Our target is an HNH endonuclease.

Target sequence: MYKILNAQKTAANRLGVTIKPSRLKNKKLDVFKKGVKVASIGDIRYNDFHIYRKLEREGKVPKGTANERRNLYKLRHNQECRAKGTPGFYACNILW

Starting nanobody, numbered sequentially along the chain: QVQLQESGGGLVQAGGSLRLSCTTSGFTFRLYYMSWFRQAPGEEREFVGEIGASGRITRYADSVKGRFTISRDNAKNTFYLQMNSLKTEDTAVYYCARAEYPGVPPGLLEGLDPWGQGTQVTVSS

All structures and binding effects here are model predictions, and experiments might show something different.

## Design 1: position 57

With isoleucine 57 to tyrosine in CDR2, the binder was predicted to bind far less tightly than the starting design, which remained our reference. The isoleucine had rested against the target's Pro62, Gly64 and Glu68. Tyrosine kept only Pro62, and the binder's nearby Ser54 lost its hydrogen bond to Glu68. The long aromatic side chain probably fitted this spot poorly and disturbed its neighbours.

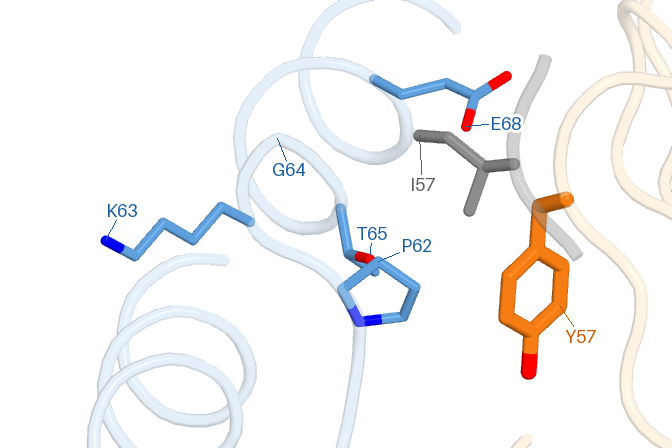
Isoleucine 57 to tyrosine, with the old side chain gray, the new one orange, and target residues including Pro62, Gly64 and Glu68 blue. These views use one predicted model apiece and draw its polar contacts as dashes; the text counts only contacts that most of the models share.

## Design 2: position 103

With glycine 103 to isoleucine in CDR3, the modelled complex seemed more loosely bound. Glycine had made backbone hydrogen bonds to the target's Asn47 and Tyr52. Isoleucine traded both for contact with the target's Tyr46, while the binder's Pro102 let go of target residues Arg69 and Leu72. Having no side chain may be what let this loop sit close, and new contacts elsewhere did not compensate.

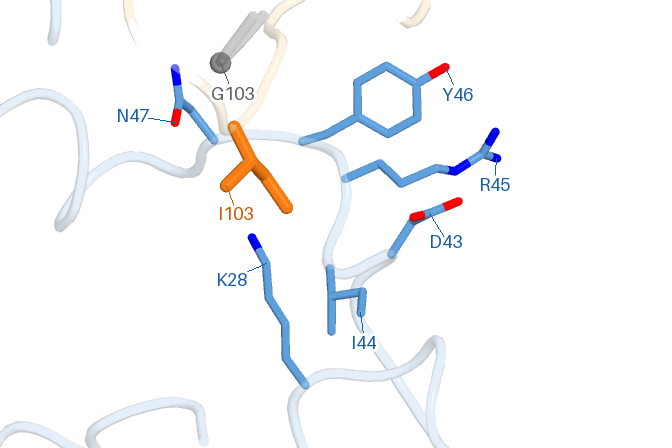
Glycine 103 to isoleucine near the target's Arg45, Tyr46 and Asn47, with the old binder laid onto the new pose.

## Design 3: positions 101 and 104

The variant with tyrosine 101 to tryptophan and valine 104 to tyrosine lost a great deal of predicted affinity. In CDR3, Tyr101 had touched four target rings: Tyr46, Tyr73, His77 and Trp96. Tryptophan reached only Tyr46. Position 104 exchanged its own packing against Tyr46 for a backbone hydrogen bond to the target's Tyr52. Two enlarged side chains may have crowded the loop, though we cannot separate their effects.

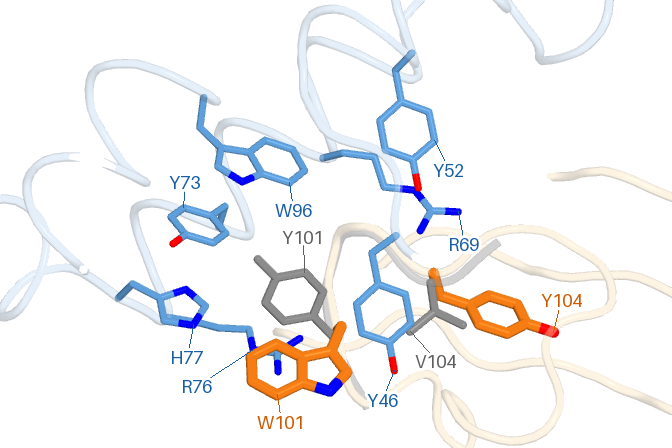
Tyrosine 101 to tryptophan and valine 104 to tyrosine, with the target's Tyr46, Tyr52, Tyr73, His77 and Trp96.

## Design 4: position 32

With tyrosine 32 to asparagine in CDR1, the binder appeared to hold the target less tightly in the prediction. The tyrosine had lain against the target's Arg76, whereas the shorter asparagine found no lasting partner. Aromatic rings pair well with arginine's flat, charged end, and losing that pairing probably outweighed the contacts gained by the binder's Ala53 and Arg59.

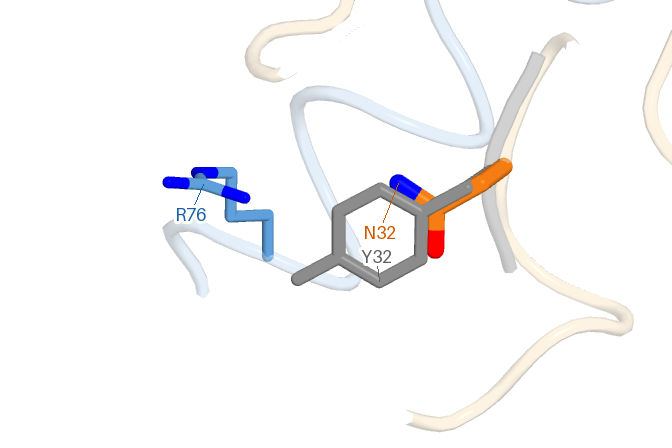
Tyrosine 32 to asparagine, beside the target's Arg76.

## Design 5: positions 31 and 103

With leucine 31 to valine and glycine 103 to tyrosine, the computed complex seemed far more loosely bound. Val31 in CDR1 settled against the target's Leu75. Tyr103 kept the backbone bond to the target's Asn47 and met its Tyr46, Tyr73, His77 and Trp96, but the binder's Tyr101 lost the first three of those rings. One tyrosine apparently displaced another, although either substitution could have contributed to the loss.

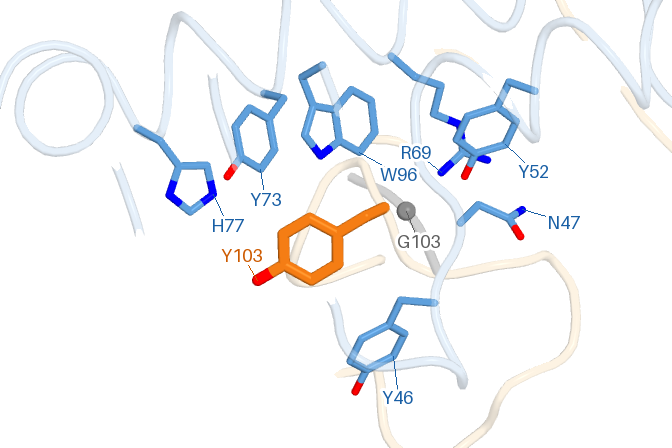
Glycine 103 to tyrosine, among the target's Tyr46, Asn47, Tyr73, His77 and Trp96.

## Design 6: positions 52 and 103

The variant with glycine 52 to asparagine and glycine 103 to tryptophan fell sharply in predicted affinity. Gly52 in CDR2 had only grazed the target's Glu68, while Gly103 had bonded to the target's Asn47 and Tyr52. This variant could not be placed reliably, so its contacts are unknown. Crowding is a plausible guess when two glycines gain side chains.

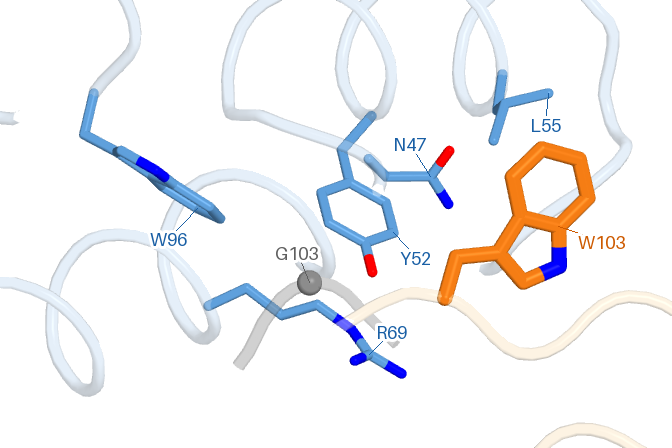
Glycine 103 to tryptophan near the target's Asn47, Tyr52 and Trp96, with the variant laid onto the earlier design's pose.

## Design 7: position 31

With leucine 31 to glutamine, the binder was predicted to bind more tightly. Leucine had merely brushed Leu72, Leu75 and Arg76 on a target helix. Glutamine packed against Leu75, and its backbone formed a hydrogen bond to Arg76. The binder's Ser54 also added a backbone bond to the target's Glu68. Because both new bonds used backbone atoms, the benefit may have come from better seating of the loops. This design became the reference.

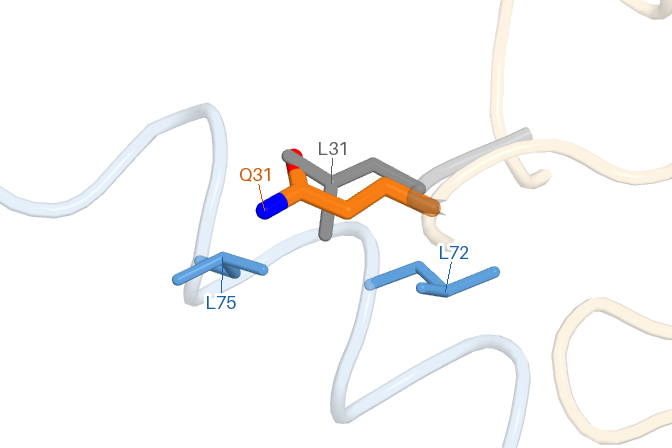
Leucine 31 to glutamine, beside the target's Leu72 and Leu75.

## Design 8: position 99

With alanine 99 to glutamine in CDR3, the modelled complex seemed more tightly bound. Alanine had scarcely reached the target's Arg76. The longer, polar glutamine hydrogen-bonded to the target's Arg69, already the salt-bridge partner of the binder's Glu50. That bond apparently outweighed the loss of backbone bonds from Pro102 and Gly103 to the target's Tyr52. The reference now carried both Gln31 and Gln99.

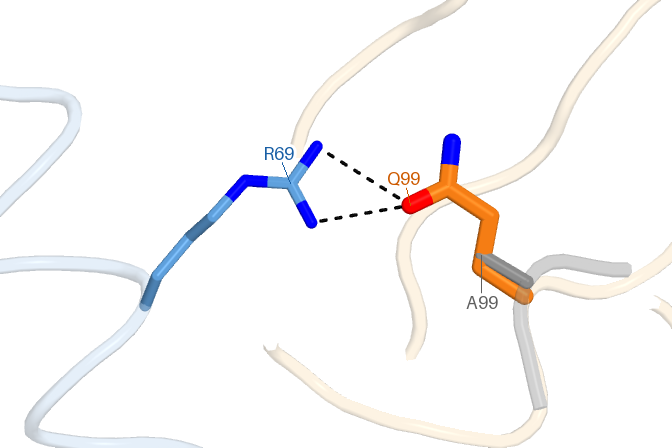
Alanine 99 to glutamine, beside the target's Arg69.

## Design 9: positions 57 and 99

The variant with isoleucine 57 to threonine and glutamine 99 to alanine suffered a large drop in predicted affinity. Threonine hydrogen-bonded to the target's Glu68 but gave up isoleucine's broader packing, and alanine removed the bond to the target's Arg69. Undoing Gln99 probably explains part of the drop. Losing hydrophobic surface at 57 may have added to it, though threonine was never tried alone.

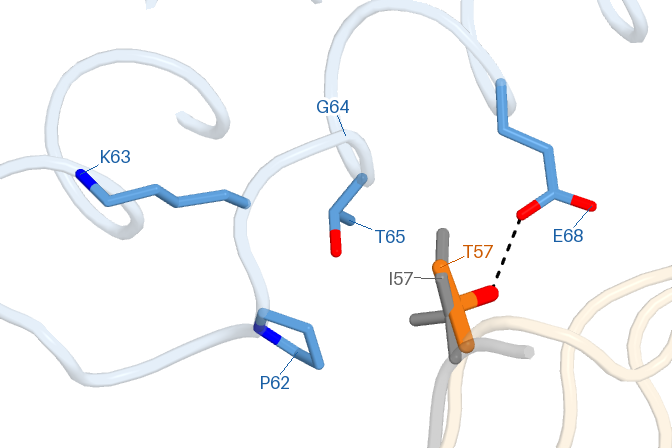
Isoleucine 57 to threonine, near the target's Pro62, Gly64 and Glu68.

## Design 10: positions 105 and 108

With proline 105 to glycine and leucine 108 to asparagine, both in CDR3, the computed complex seemed about as tightly bound. Position 105 stayed at the fringe of the interface. Asn108 still leaned on the target's Tyr46 and replaced leucine's packing against Arg45 with a hydrogen bond to that residue's backbone. This looked like an even trade, despite extra contacts elsewhere, and neither substitution was kept.

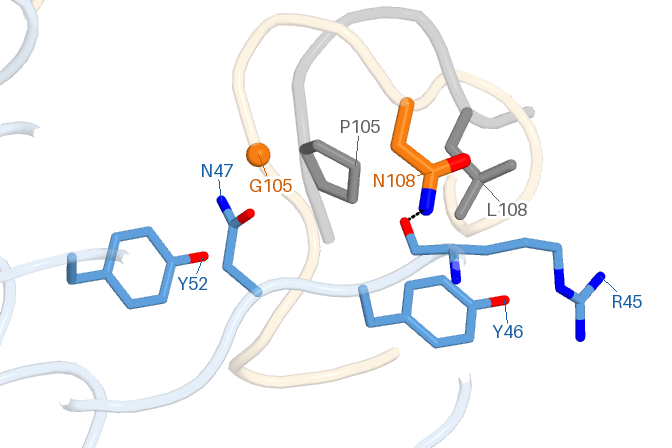
Proline 105 to glycine and leucine 108 to asparagine, with the target's Arg45, Tyr46, Asn47 and Tyr52.

## Design 11: positions 101 and 112

With tyrosine 101 to histidine and leucine 112 to tyrosine, the binder was predicted to grip the target more tightly. In the reference at this stage, Tyr101 touched only the target's Tyr46. The smaller histidine reached Tyr73 as well, and the binder's Pro102 regained its backbone bond to the target's Tyr52.

Position 112, further along CDR3, had no consistent target contact before or after. The contacts point toward histidine, but Tyr112 could have helped shape the loop, so the credit belongs to the pair. Both joined the reference.

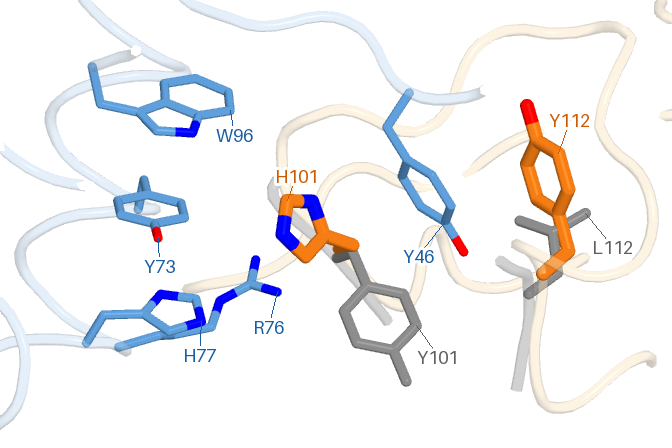
Tyrosine 101 to histidine and leucine 112 to tyrosine, with target residues including Tyr46 and Tyr73.

## Design 12: positions 31 and 105

The variant with glutamine 31 to isoleucine and proline 105 to histidine roughly kept its predicted affinity. Ile31 lay against the target's Leu75 and Arg76 but lacked the backbone bond to Arg76. His105 engaged more than proline had, bonding to the target's Arg45 backbone and touching Asn47. Gains and losses may have cancelled, and the reference stood.

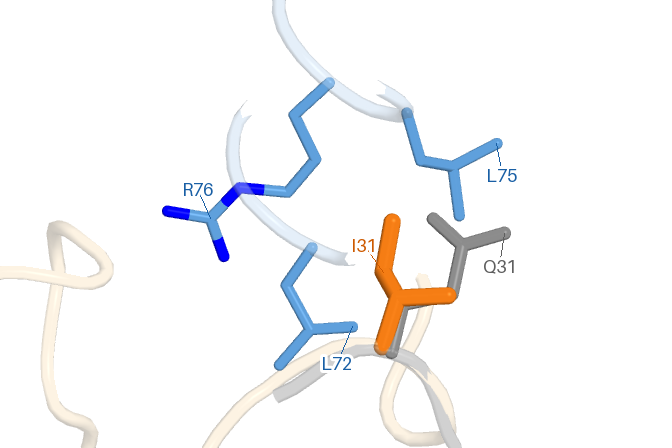
Glutamine 31 to isoleucine, beside the target's Leu72, Leu75 and Arg76.

## Design 13: position 31

With glutamine 31 to serine, the modelled binder appeared to bind about as tightly. Serine gave up contact with the target's Leu75 but preserved the backbone bond to Arg76. That suggests a long side chain was dispensable while the backbone stayed engaged. Gln31 remained in the reference.

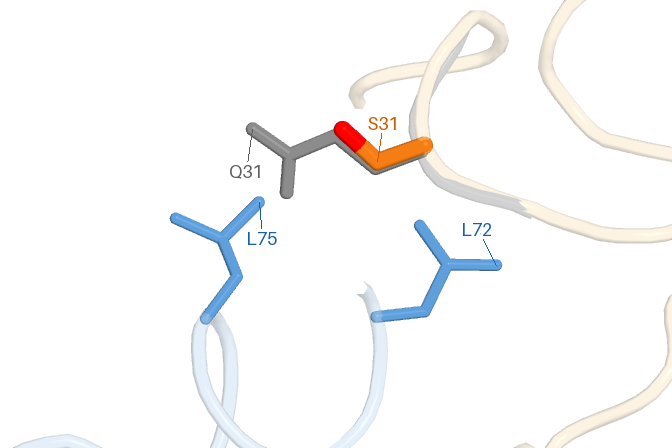
Glutamine 31 to serine, beside the target's Leu72 and Leu75.

## Design 14: positions 32 and 102

With tyrosine 32 to glutamate and proline 102 to tryptophan, the predicted complex seemed more loosely bound. Glu32 replaced ring packing with a salt bridge to the target's Arg76, and Trp102 retained proline's partners. However, the binder's Gln31 lost its bond to Arg76, and His101 lost touch with the target's Tyr73. Either substitution may have shifted its neighbour, at a cost that the new charge pair did not repay.

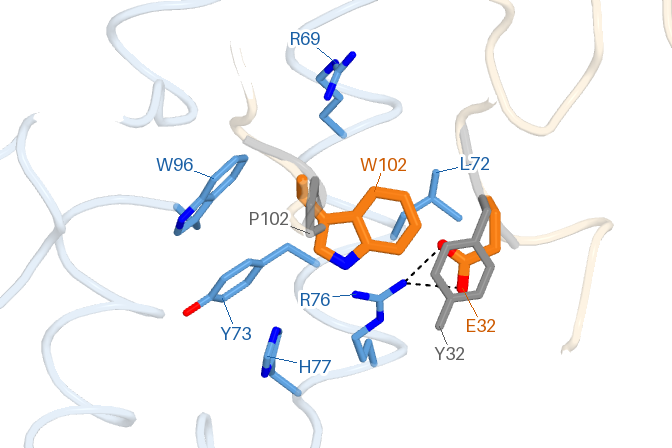
Tyrosine 32 to glutamate and proline 102 to tryptophan, with the target's Arg69, Leu72, Tyr73 and Arg76.

## Design 15: position 52

The glycine 52 to arginine variant of the binder lost predicted affinity. Arginine pressed against the target's Glu68, which glycine had hardly touched, yet formed no salt bridge. Meanwhile the binder's Ile57 came away from the target's Gly64 and Glu68. The added bulk probably intruded on space that the isoleucine had used better.

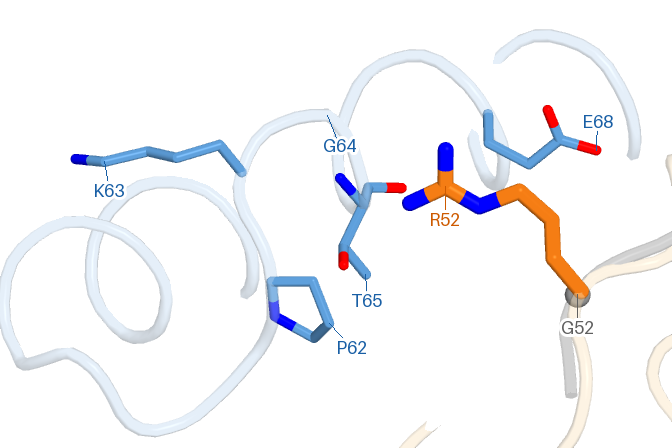
Glycine 52 to arginine, near the target's Gly64, Thr65 and Glu68.

## Design 16: position 59

With arginine 59 to glutamine in CDR2, the binder was expected to bind about as tightly as the reference. Glutamine preserved the hydrogen bond to the target's Lys60 backbone and the contact with Val61, and added Pro62. This target loop seemed content with a neutral hydrogen-bonding partner in place of a charged one. The substitution was not carried forward.

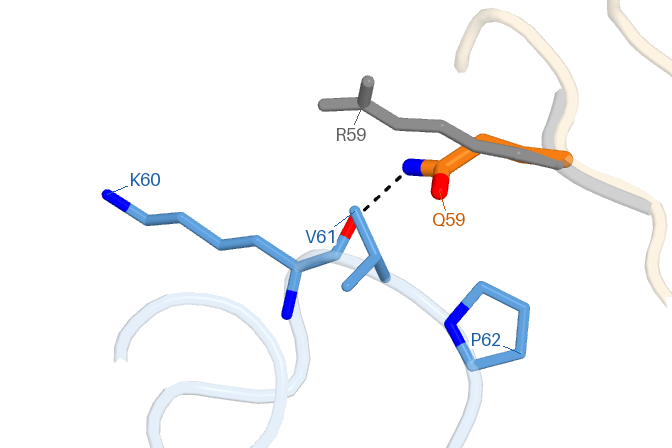
Arginine 59 to glutamine, beside the target's Lys60, Val61 and Pro62.

## Design 17: position 33

With tyrosine 33 to tryptophan in CDR1, the modelled complex seemed about as firmly bound. Both residues hydrogen-bonded to the target's Glu68 and covered Glu68, Arg69 and Leu72 on the helix. Each combines an aromatic face with a hydrogen-bond donor, which probably made them interchangeable. The reference kept Tyr33.

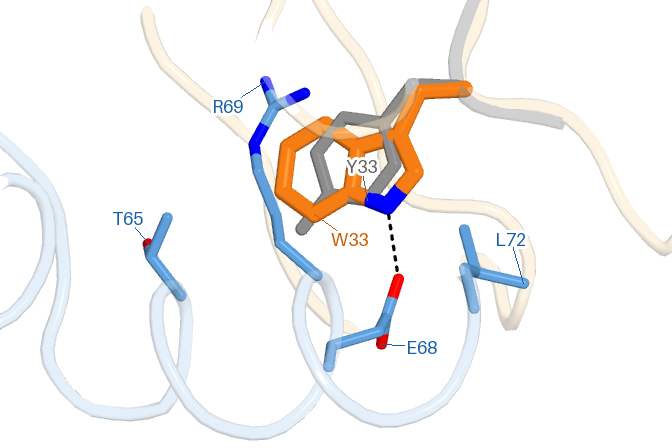
Tyrosine 33 to tryptophan, with the target's Thr65, Glu68, Arg69 and Leu72.

## Design 18: positions 101 and 103

The variant with histidine 101 to phenylalanine and glycine 103 to valine lost heavily in predicted affinity. Both new side chains touched only the target's Tyr46, so position 101 lost Tyr73 and position 103 lost its backbone bond to Asn47. Between them, the binder's Pro102 left the target's Arg69, Leu72 and Tyr73 for Tyr46, Asn47 and Tyr52. That echoed design 2 and suggests valine displaced the loop, though phenylalanine may have contributed.

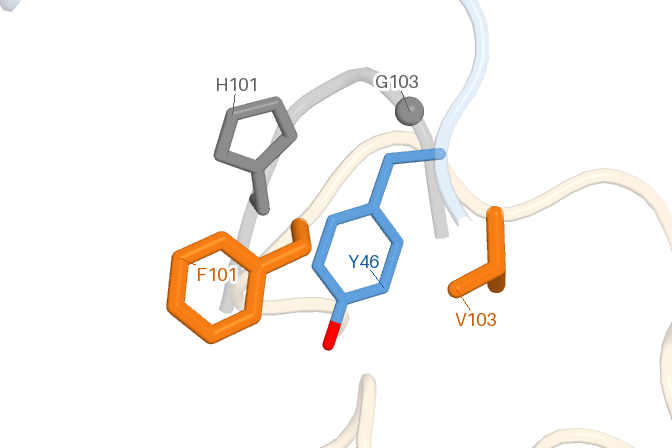
Histidine 101 to phenylalanine and glycine 103 to valine beside the target's Tyr46, with the old binder laid onto the new pose.

## What the predictions favor

The best design overall was design 11, predicted to bind far more tightly than the start, with a confidently modelled interface. It carried leucine 31 to glutamine, alanine 99 to glutamine, tyrosine 101 to histidine and leucine 112 to tyrosine.

Final sequence: QVQLQESGGGLVQAGGSLRLSCTTSGFTFRQYYMSWFRQAPGEEREFVGEIGASGRITRYADSVKGRFTISRDNAKNTFYLQMNSLKTEDTAVYYCARQEHPGVPPGLLEGYDPWGQGTQVTVSS

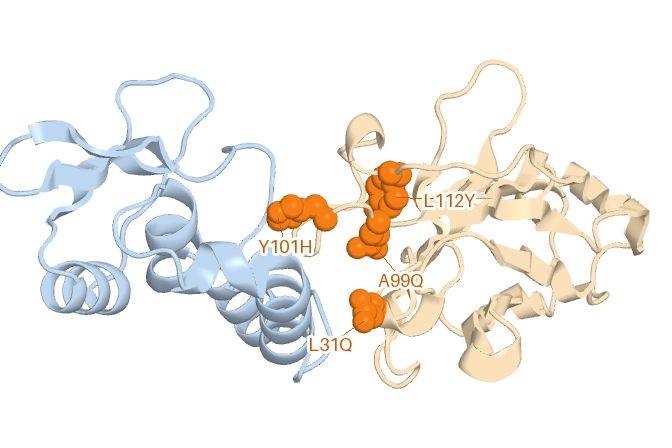
The whole final complex, with the target pale blue, the binder pale orange, and side chains that differ from the start as orange spheres.

So what does this target want? Along its helix from Glu68 to Arg76, the predictions favor aromatic and polar partners from the binder: tyrosine at 32, tyrosine or tryptophan at 33, and Gln99 joining Glu50 at the target's Arg69. Glutamine or serine suits position 31. Beside the target loop from Lys60 to Gly64, they favor a hydrophobic isoleucine at 57 and a hydrogen-bonding arginine or glutamine at 59.

At the target's aromatic patch, they favor a compact CDR3 stretch of His101, Pro102 and Gly103, with the caveat that histidine arrived together with Tyr112. They argue against bulk at binder positions 52 and 57 and against removing the ring at 32. Above all, they favor leaving Gly103 alone, since every design that gave it a side chain was predicted to bind more weakly.